# Mutating a minibinder against a DUF192 protein

The target is a DUF192 domain-containing protein from Pseudomonadota.

Target sequence: MLRILAAAALTLLAPPCSRGDAGAAEGAGTAKRVTLTIAGPKGSHEFRVEVAATADAQERGLMFRTDIPKDGGMLFAPYPPDGGPPKPAILWMKNTPSPLDILFIRPDHTIARIAENTVPFSETPIPSGEAVAAVLEINGGRANELGIDEGGKVTWESGPGESKAG

Starting binder: MDKLEENMPEIVQAAIEALKERARERGEEVPSDEVFLPHIASVLSDTQMKLYIYNSRSKKTSAVIVDVDTGEVRIEGD

Co-folded model of the target and the binder:
Amino acid sequence: MLRILAAAALTLLAPPCSRGDAGAAEGAGTAKRVTLTIAGPKGSHEFRVEVAATADAQERGLMFRTDIPKDGGMLFAPYPPDGGPPKPAILWMKNTPSPLDILFIRPDHTIARIAENTVPFSETPIPSGEAVAAVLEINGGRANELGIDEGGKVTWESGPGESKAG
Amino acid sequence: MDKLEENMPEIVQAAIEALKERARERGEEVPSDEVFLPHIASVLSDTQMKLYIYNSRSKKTSAVIVDVDTGEVRIEGD
Repeated sequence: MLRILAAAALTLLAPPCSRGDAGAAEGAGTAKRVTLTIAGPKGSHEFRVEVAATADAQERGLMFRTDIPKDGGMLFAPYPPDGGPPKPAILWMKNTPSPLDILFIRPDHTIARIAENTVPFSETPIPSGEAVAAVLEINGGRANELGIDEGGKVTWESGPGESKAG
Repeated sequence: MDKLEENMPEIVQAAIEALKERARERGEEVPSDEVFLPHIASVLSDTQMKLYIYNSRSKKTSAVIVDVDTGEVRIEGD
């Protein structure tokens, strides 16, 4: 979600990220995106995800999105957003209109749990089950489609959630 | 943790009520429940949770700590 600057649109083919964020230069209102790779039994799978580094961004999550790119998503890193050691998380889909796969990521960057194909608008709590250092939300069903499972290694470009790879 | 999960609806409602009471005390229009949007919370202990609640009208997030054993509800930063 990005507030727009009503700047003149670039005339380029590729870069006009949605018009809401024309000129997707780094800015306070522009979401950072990273390439994230998940190791699985059939090889590595690459995603291009937004990074939610603040409590505001993590709380909004994907709740206002109904059009998530096939291999897009959102990485909540660092988690917790207020700094400090990893903590168990509980997520709630009540305000999220899209089914998601939610991957809870340990400090060593392995997947602790996958809550797959969450029900939009559900009030059922989704706990991580253990302390985690990041949370990844991707399109519901995608983890199963790609054979991604618990224990898989997740790596991304170094940034705010930079607990080294374990 | 199980106590928090089992009582999640009540915990969320208690946090929302605290935010509504703060609006009332400030003389502000008290939003309906649907204005308050929880998504992720941190577990602080077996009995305490910190909820981050986004207000869709003000566009601000409040952190609310709820203790299920004592019933204490505290808005962080107030």

All interfaces here are computer models, and the binding effects are predicted from them, not measured.

## Mutant 1

Problem: How do His39→Lys and Tyr52→Lys affect the starting binder, the first baseline?

Solution: They cause a large predicted loss and are dropped. Binder loop residue His39 originally hydrogen-bonds to target Glu59, Trp92 and Glu137, while Tyr52, in binder strand 2, touches target Pro81 and bonds to Asp82. The mutant cannot be placed reliably, so neither lysine can be singled out.

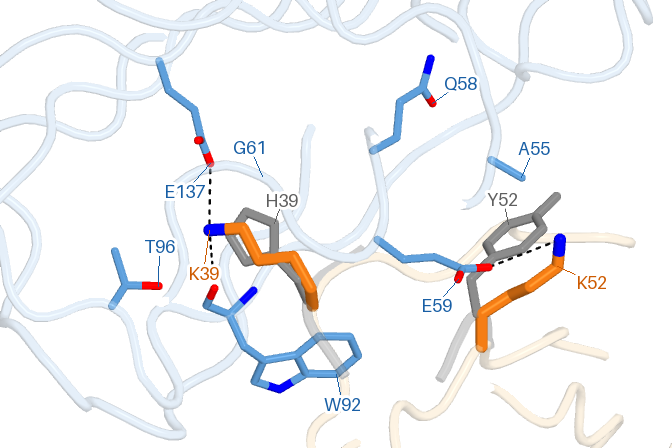
His39→Lys and Tyr52→Lys, with old side chains gray, new ones orange, and target residues including Glu59, Trp92 and Glu137 blue. Dashes in these pictures mark polar contacts in a single prediction; the discussion ignores those that don't recur across predictions.

## Mutant 2

Problem: What follows from Ile40→Arg in strand 1 and Ser56→Glu in a loop?

Solution: The predicted loss is large, and the baseline stays. Binder Ile40 fills a mostly hydrophobic pocket lined by target Phe76, Tyr79, Ala89 and Leu91. Arginine loses Tyr79 and Ala89, and neighboring His39 loses its bond to target Glu137. Binder Glu56 only grazes the target, making the disturbed pocket the likelier cause.

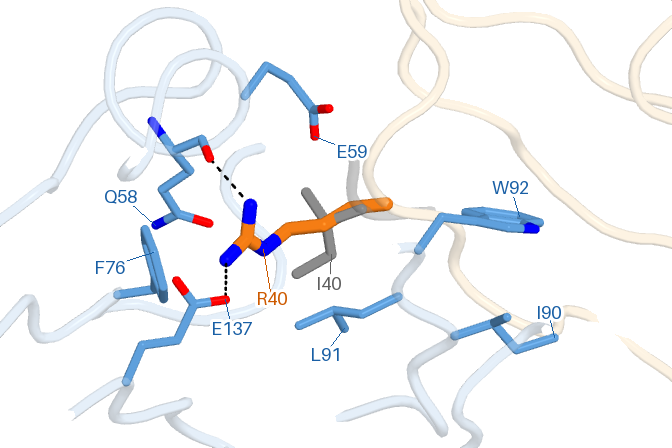
Ile40→Arg among target Gln58, Glu59, Phe76 and Leu91.

## Mutant 3

Problem: How does the binder fare with Ala41→Ile and Val43→Ala in strand 1?

Solution: A large predicted loss rules the pair out. Both positions keep their backbone pairing with target Ile90 and Pro88. However, residue 41 loses a backbone hydrogen bond to target Tyr79, and the shorter Ala43 no longer reaches target Ile90. Either could matter.

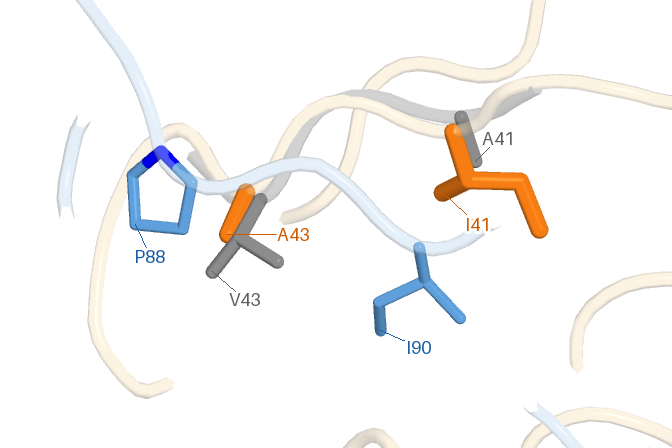
Ala41→Ile and Val43→Ala beside target Pro88 and Ile90.

## Mutant 4

Problem: What happens with Glu5→Leu in helix 1 and Ala41→Asn in strand 1?

Solution: A large predicted gain makes this the baseline. Binder Glu5 touches only target Pro127, whereas leucine also covers Ile90 and Pro125, a nonpolar patch suited to its side chain. Binder Asn41 keeps the existing backbone bonds and adds one from its amide to the backbone of target Ile90. Both mutations may contribute.

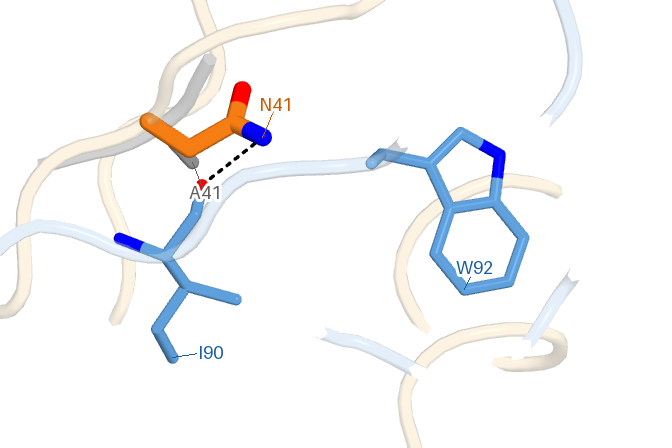
Ala41→Asn beside target Ile90 and Trp92.

## Mutant 5

Problem: What do Met49→Arg and Tyr54→Leu do in strand 2?

Solution: They bring a large predicted loss and are discarded. Binder residue 49 merely brushes target Ile90 either way, and Leu54 keeps contact with target Arg60 while adding Asp56. These contacts explain little, although binder His39 also loses its backbone pairing with target Trp92.

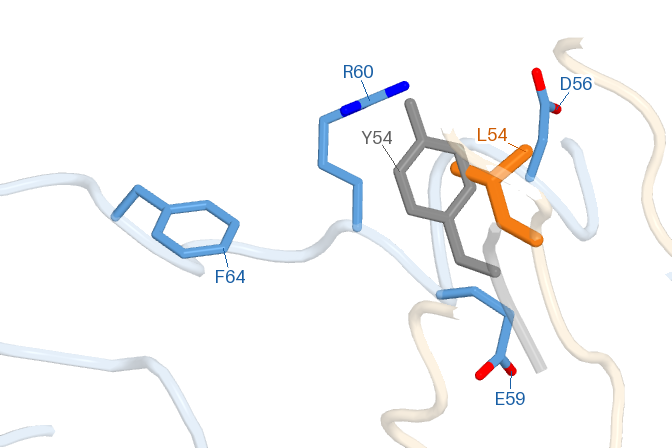
Tyr54→Leu near target Asp56, Arg60 and Phe64.

## Mutant 6

Problem: How do Val12→Phe in helix 1 and Tyr52→Met compare with the baseline?

Solution: The result is a predicted loss, so neither is kept. Binder residue 12 rests against target Trp92 in both forms. Met52 retains target Glu59 but gives up Pro81 and the hydrogen bond to Asp82, suggesting that a flexible chain replaces this ring poorly.

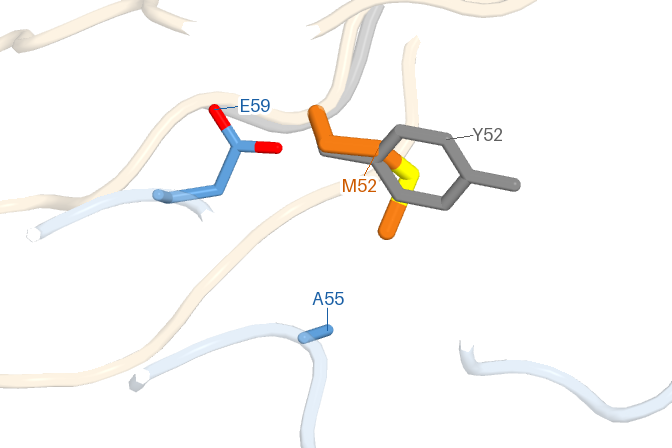
Tyr52→Met near target Ala55 and Glu59, with the old binder overlaid on the new pose.

## Mutant 7

Problem: What is the effect of Ile40→Lys alone?

Solution: It gives a large predicted loss and is rejected. The baseline isoleucine nestles among target Phe76, Tyr79, Leu91 and Val135, while the mutant has no dependable bound model. Burying a charge among these side chains is probably costly.

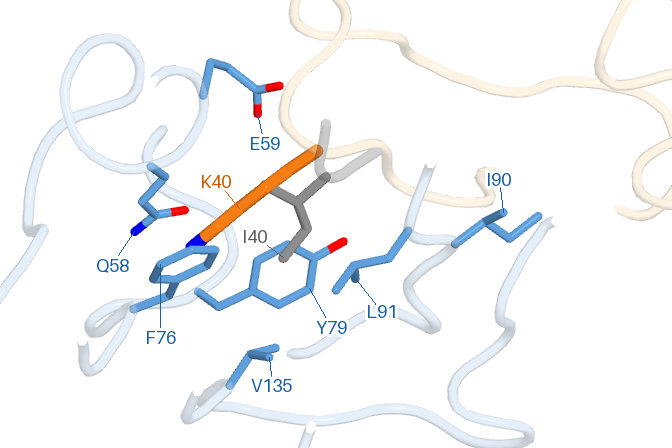
Ile40→Lys overlaid on the baseline pose, among target Phe76, Tyr79, Leu91 and Val135.

## Mutant 8

Problem: How does the loop mutation Pro38→Asn fare?

Solution: It yields a predicted gain and joins the baseline. Proline simply lies against target Trp92, whereas asparagine hydrogen-bonds to it through both backbone and side chain. Proline lacks a backbone NH and a polar side chain, so the added bonding plausibly explains the gain.

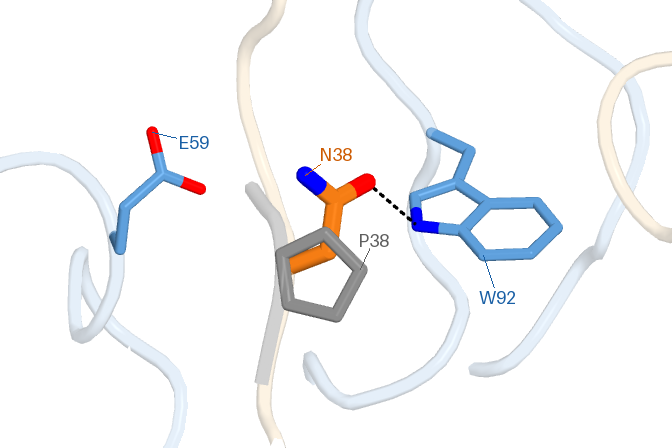
Pro38→Asn near target Glu59 and Trp92, with the old binder overlaid on the new pose.

## Mutant 9

Problem: What does Ile40→Pro do?

Solution: A predicted loss leaves the baseline in place. Proline retains much of the pocket packing but loses target Ala89 and the backbone bond to Glu59. Binder His39 also loses its backbone pairing with target Trp92. Nonpolar character alone appears insufficient here.

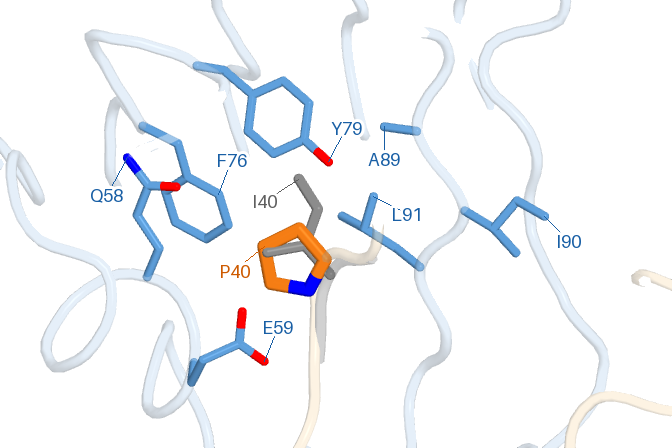
Ile40→Pro among target Glu59, Phe76, Tyr79 and Leu91.

## Mutant 10

Problem: What follows from Thr61→Ser in strand 3?

Solution: Predicted binding is essentially unchanged, and threonine stays. Serine keeps a hydroxyl, the hydrogen bonds to target Asp56 and the contact with target Ala55. Threonine's extra methyl group seems dispensable.

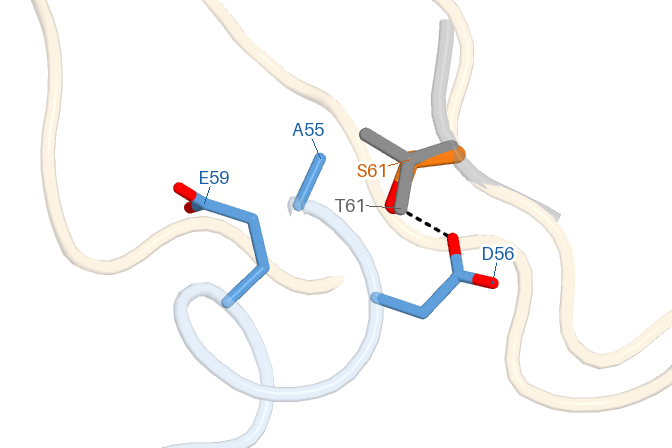
Thr61→Ser beside target Ala55, Asp56 and Glu59.

## Mutant 11

Problem: How does Ile11→Glu in helix 1 affect the design?

Solution: The predicted loss is large, so isoleucine remains. Binder Ile11 has no consistent target contact and the mutant's placement is uncertain, so contacts offer no explanation. A charge here may disrupt the binder's own hydrophobic packing.

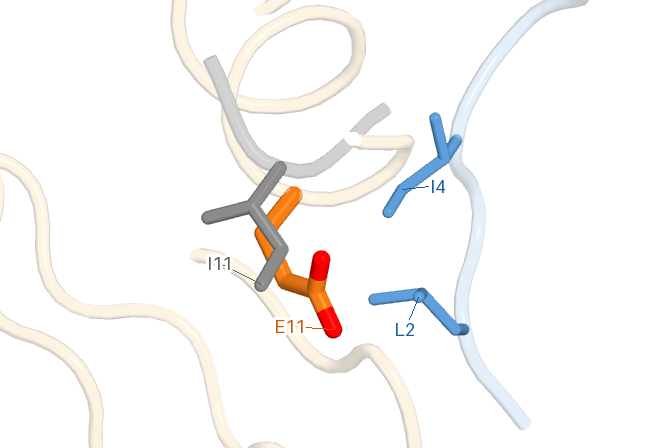
Ile11→Glu overlaid on the baseline pose, with target Leu2 and Ile4.

## Mutant 12

Problem: What happens when helix 1 carries Met8→Phe and Val12→Met?

Solution: The pair earns a predicted gain and enters the baseline. Binder residue 8 still touches target Ile90, Trp92 and Pro125, and residue 12 still touches Trp92. The larger side chains may fit this nonpolar surface more closely, though their shares are unknown. Binder Asn38 also gains a hydrogen bond to target Glu59.

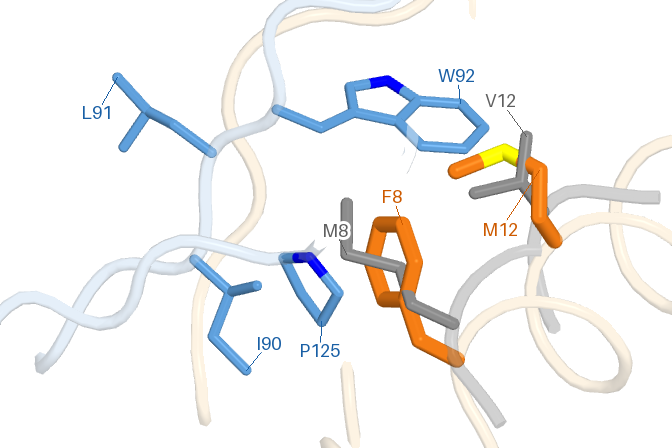
Met8→Phe and Val12→Met against target Ile90, Trp92 and Pro125.

## Mutant 13

Problem: What comes of combining Ile40→Trp with Lys59→Arg in strand 3?

Solution: Both are dropped after a large predicted loss. No trustworthy complex emerges. In the baseline, binder Lys59 hardly reaches target Asp56, while Ile40 occupies the pocket, so tryptophan's bulk is the more plausible cause.

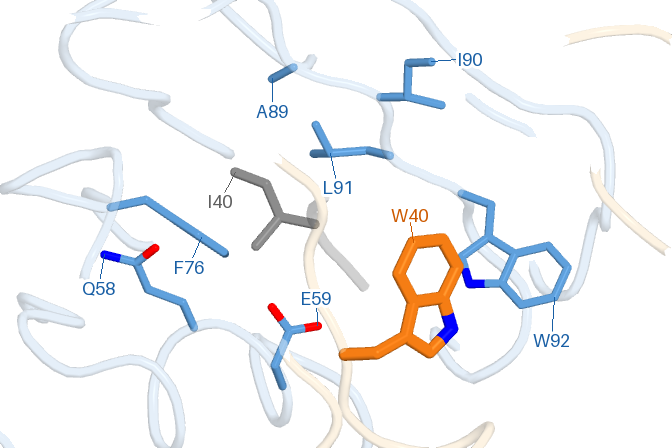
Ile40→Trp overlaid on the baseline pose, among target Phe76, Ala89 and Leu91.

## Mutant 14

Problem: What is the effect of Lys50→Gly in strand 2?

Solution: The prediction is about level, and lysine stays. Glycine removes the salt bridge to target Asp82, and binder Tyr52 loses its hydrogen bond to that residue too. These interactions apparently add little, perhaps because water competes for them.

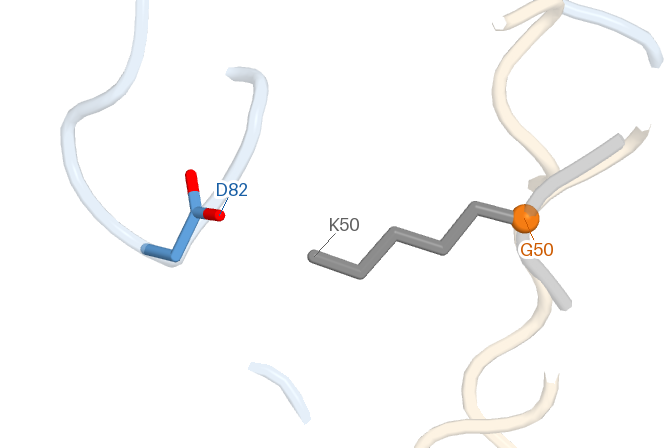
Lys50→Gly beside target Asp82.

## Mutant 15

Problem: How do Phe8→Ile and His39→Lys fare together?

Solution: A large predicted loss excludes them. The mutations remove one ring from target Ile90, Trp92 and Pro125 and another from beside Glu137, leaving no reliable bound arrangement. Both mutants containing Lys39 fare badly, which casts suspicion on it without isolating it.

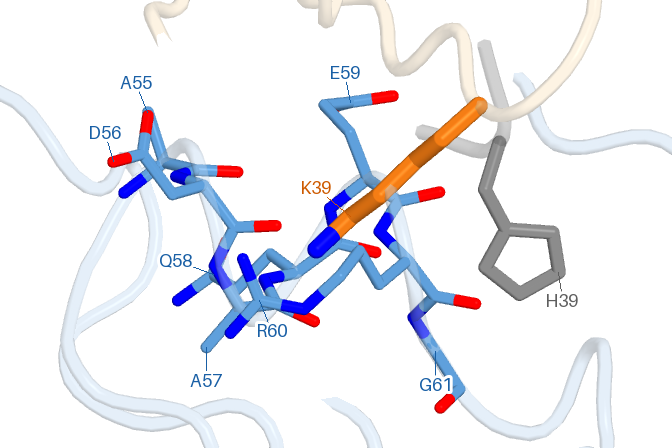
His39→Lys overlaid on the baseline pose, near target Gln58, Glu59 and Arg60.

## Mutant 16

Problem: What do Leu5→Glu and Tyr52→Phe do?

Solution: Predicted binding holds roughly steady, as does the baseline. Binder Phe52 loses the hydrogen bond to target Asp82 but still lies against Glu59, Pro81 and Asp82, so the ring may suffice. Binder Glu5 gives up target Ile90 and Pro125. This hints that Asn41 matters more in mutant 4, though the surrounding sequence now differs.

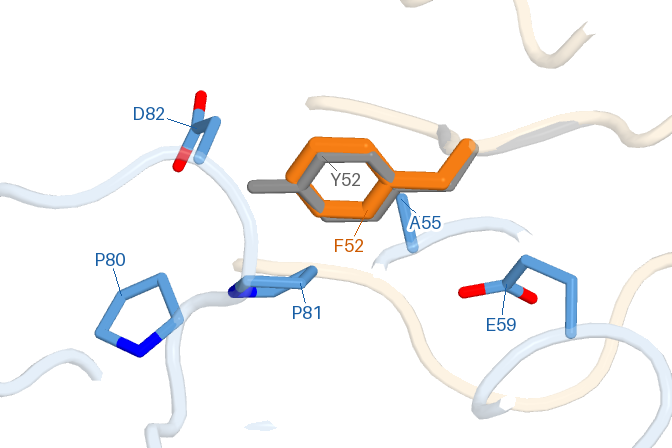
Tyr52→Phe among target Glu59, Pro81 and Asp82.

## Mutant 17

Problem: What happens with Asn38→Lys and His39→Trp in the binder loop?

Solution: They produce a large predicted loss and are set aside. Lys38 forms a salt bridge with target Glu59 but loses the side-chain bond to Trp92. Trp39 reaches target Met63, Thr96 and Leu100 but forfeits histidine's bonds to the Trp92 backbone. The new contacts seemingly cannot replace that hydrogen bonding.

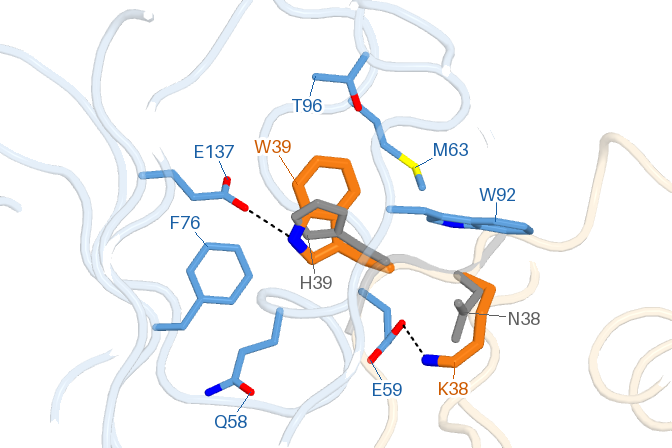
Asn38→Lys and His39→Trp among target Glu59, Met63, Trp92 and Glu137.

## Mutant 18

Problem: How does His39→Arg fare alongside Lys60→Arg in strand 3?

Solution: There is no clear predicted change, and the baseline stands. Binder Arg39 preserves the bonds to the target Trp92 backbone and forms a salt bridge with Glu137, while binder residue 60 still only skims target Asp56. Positive charge at position 39 thus seems acceptable when the hydrogen bonds survive.

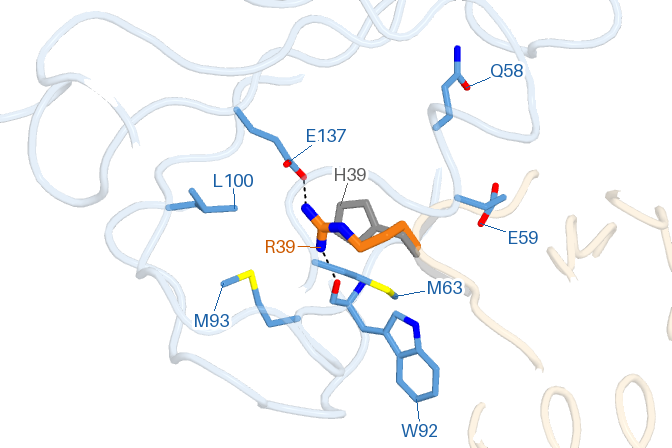
His39→Arg among target Glu59, Met63, Trp92 and Glu137.

## What the target favors

The best design is mutant 12, a large predicted gain over the start. It carries Glu5→Leu, Met8→Phe, Val12→Met, Pro38→Asn and Ala41→Asn.

Final binder: MDKLLENFPEIMQAAIEALKERARERGEEVPSDEVFLNHINSVLSDTQMKLYIYNSRSKKTSAVIVDVDTGEVRIEGD

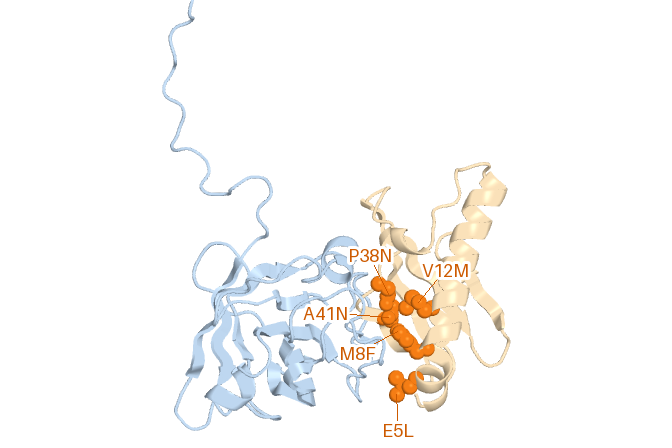
The final complex, with the target pale blue, the binder pale orange and side chains that differ from the start as orange spheres.

The predictions favor an interface centered on binder residues 38–43, whose backbone pairs with target Pro88, Ile90 and Trp92. Asparagine suits position 38 and probably 41, adding side-chain hydrogen bonds. Position 39 favors histidine or arginine, which link target Trp92 and Glu137. Position 40 does best with isoleucine, which is nonpolar, moderate in size and free to donate a backbone hydrogen bond.

Around this center, the models favor hydrophobic helix residues, notably Phe8 with Met12, over target Ile90, Trp92 and Pro125, and apparently an aromatic ring at binder position 52. Polar bonds to target Asp82 seem optional.

The predictions argue against charge or proline at binder position 40 and glutamate at 11. With less certainty, because these mutations come paired with others, they also disfavor lysine or tryptophan at 39, tryptophan at 40, Ile41 with Ala43, and Arg49 with Leu54.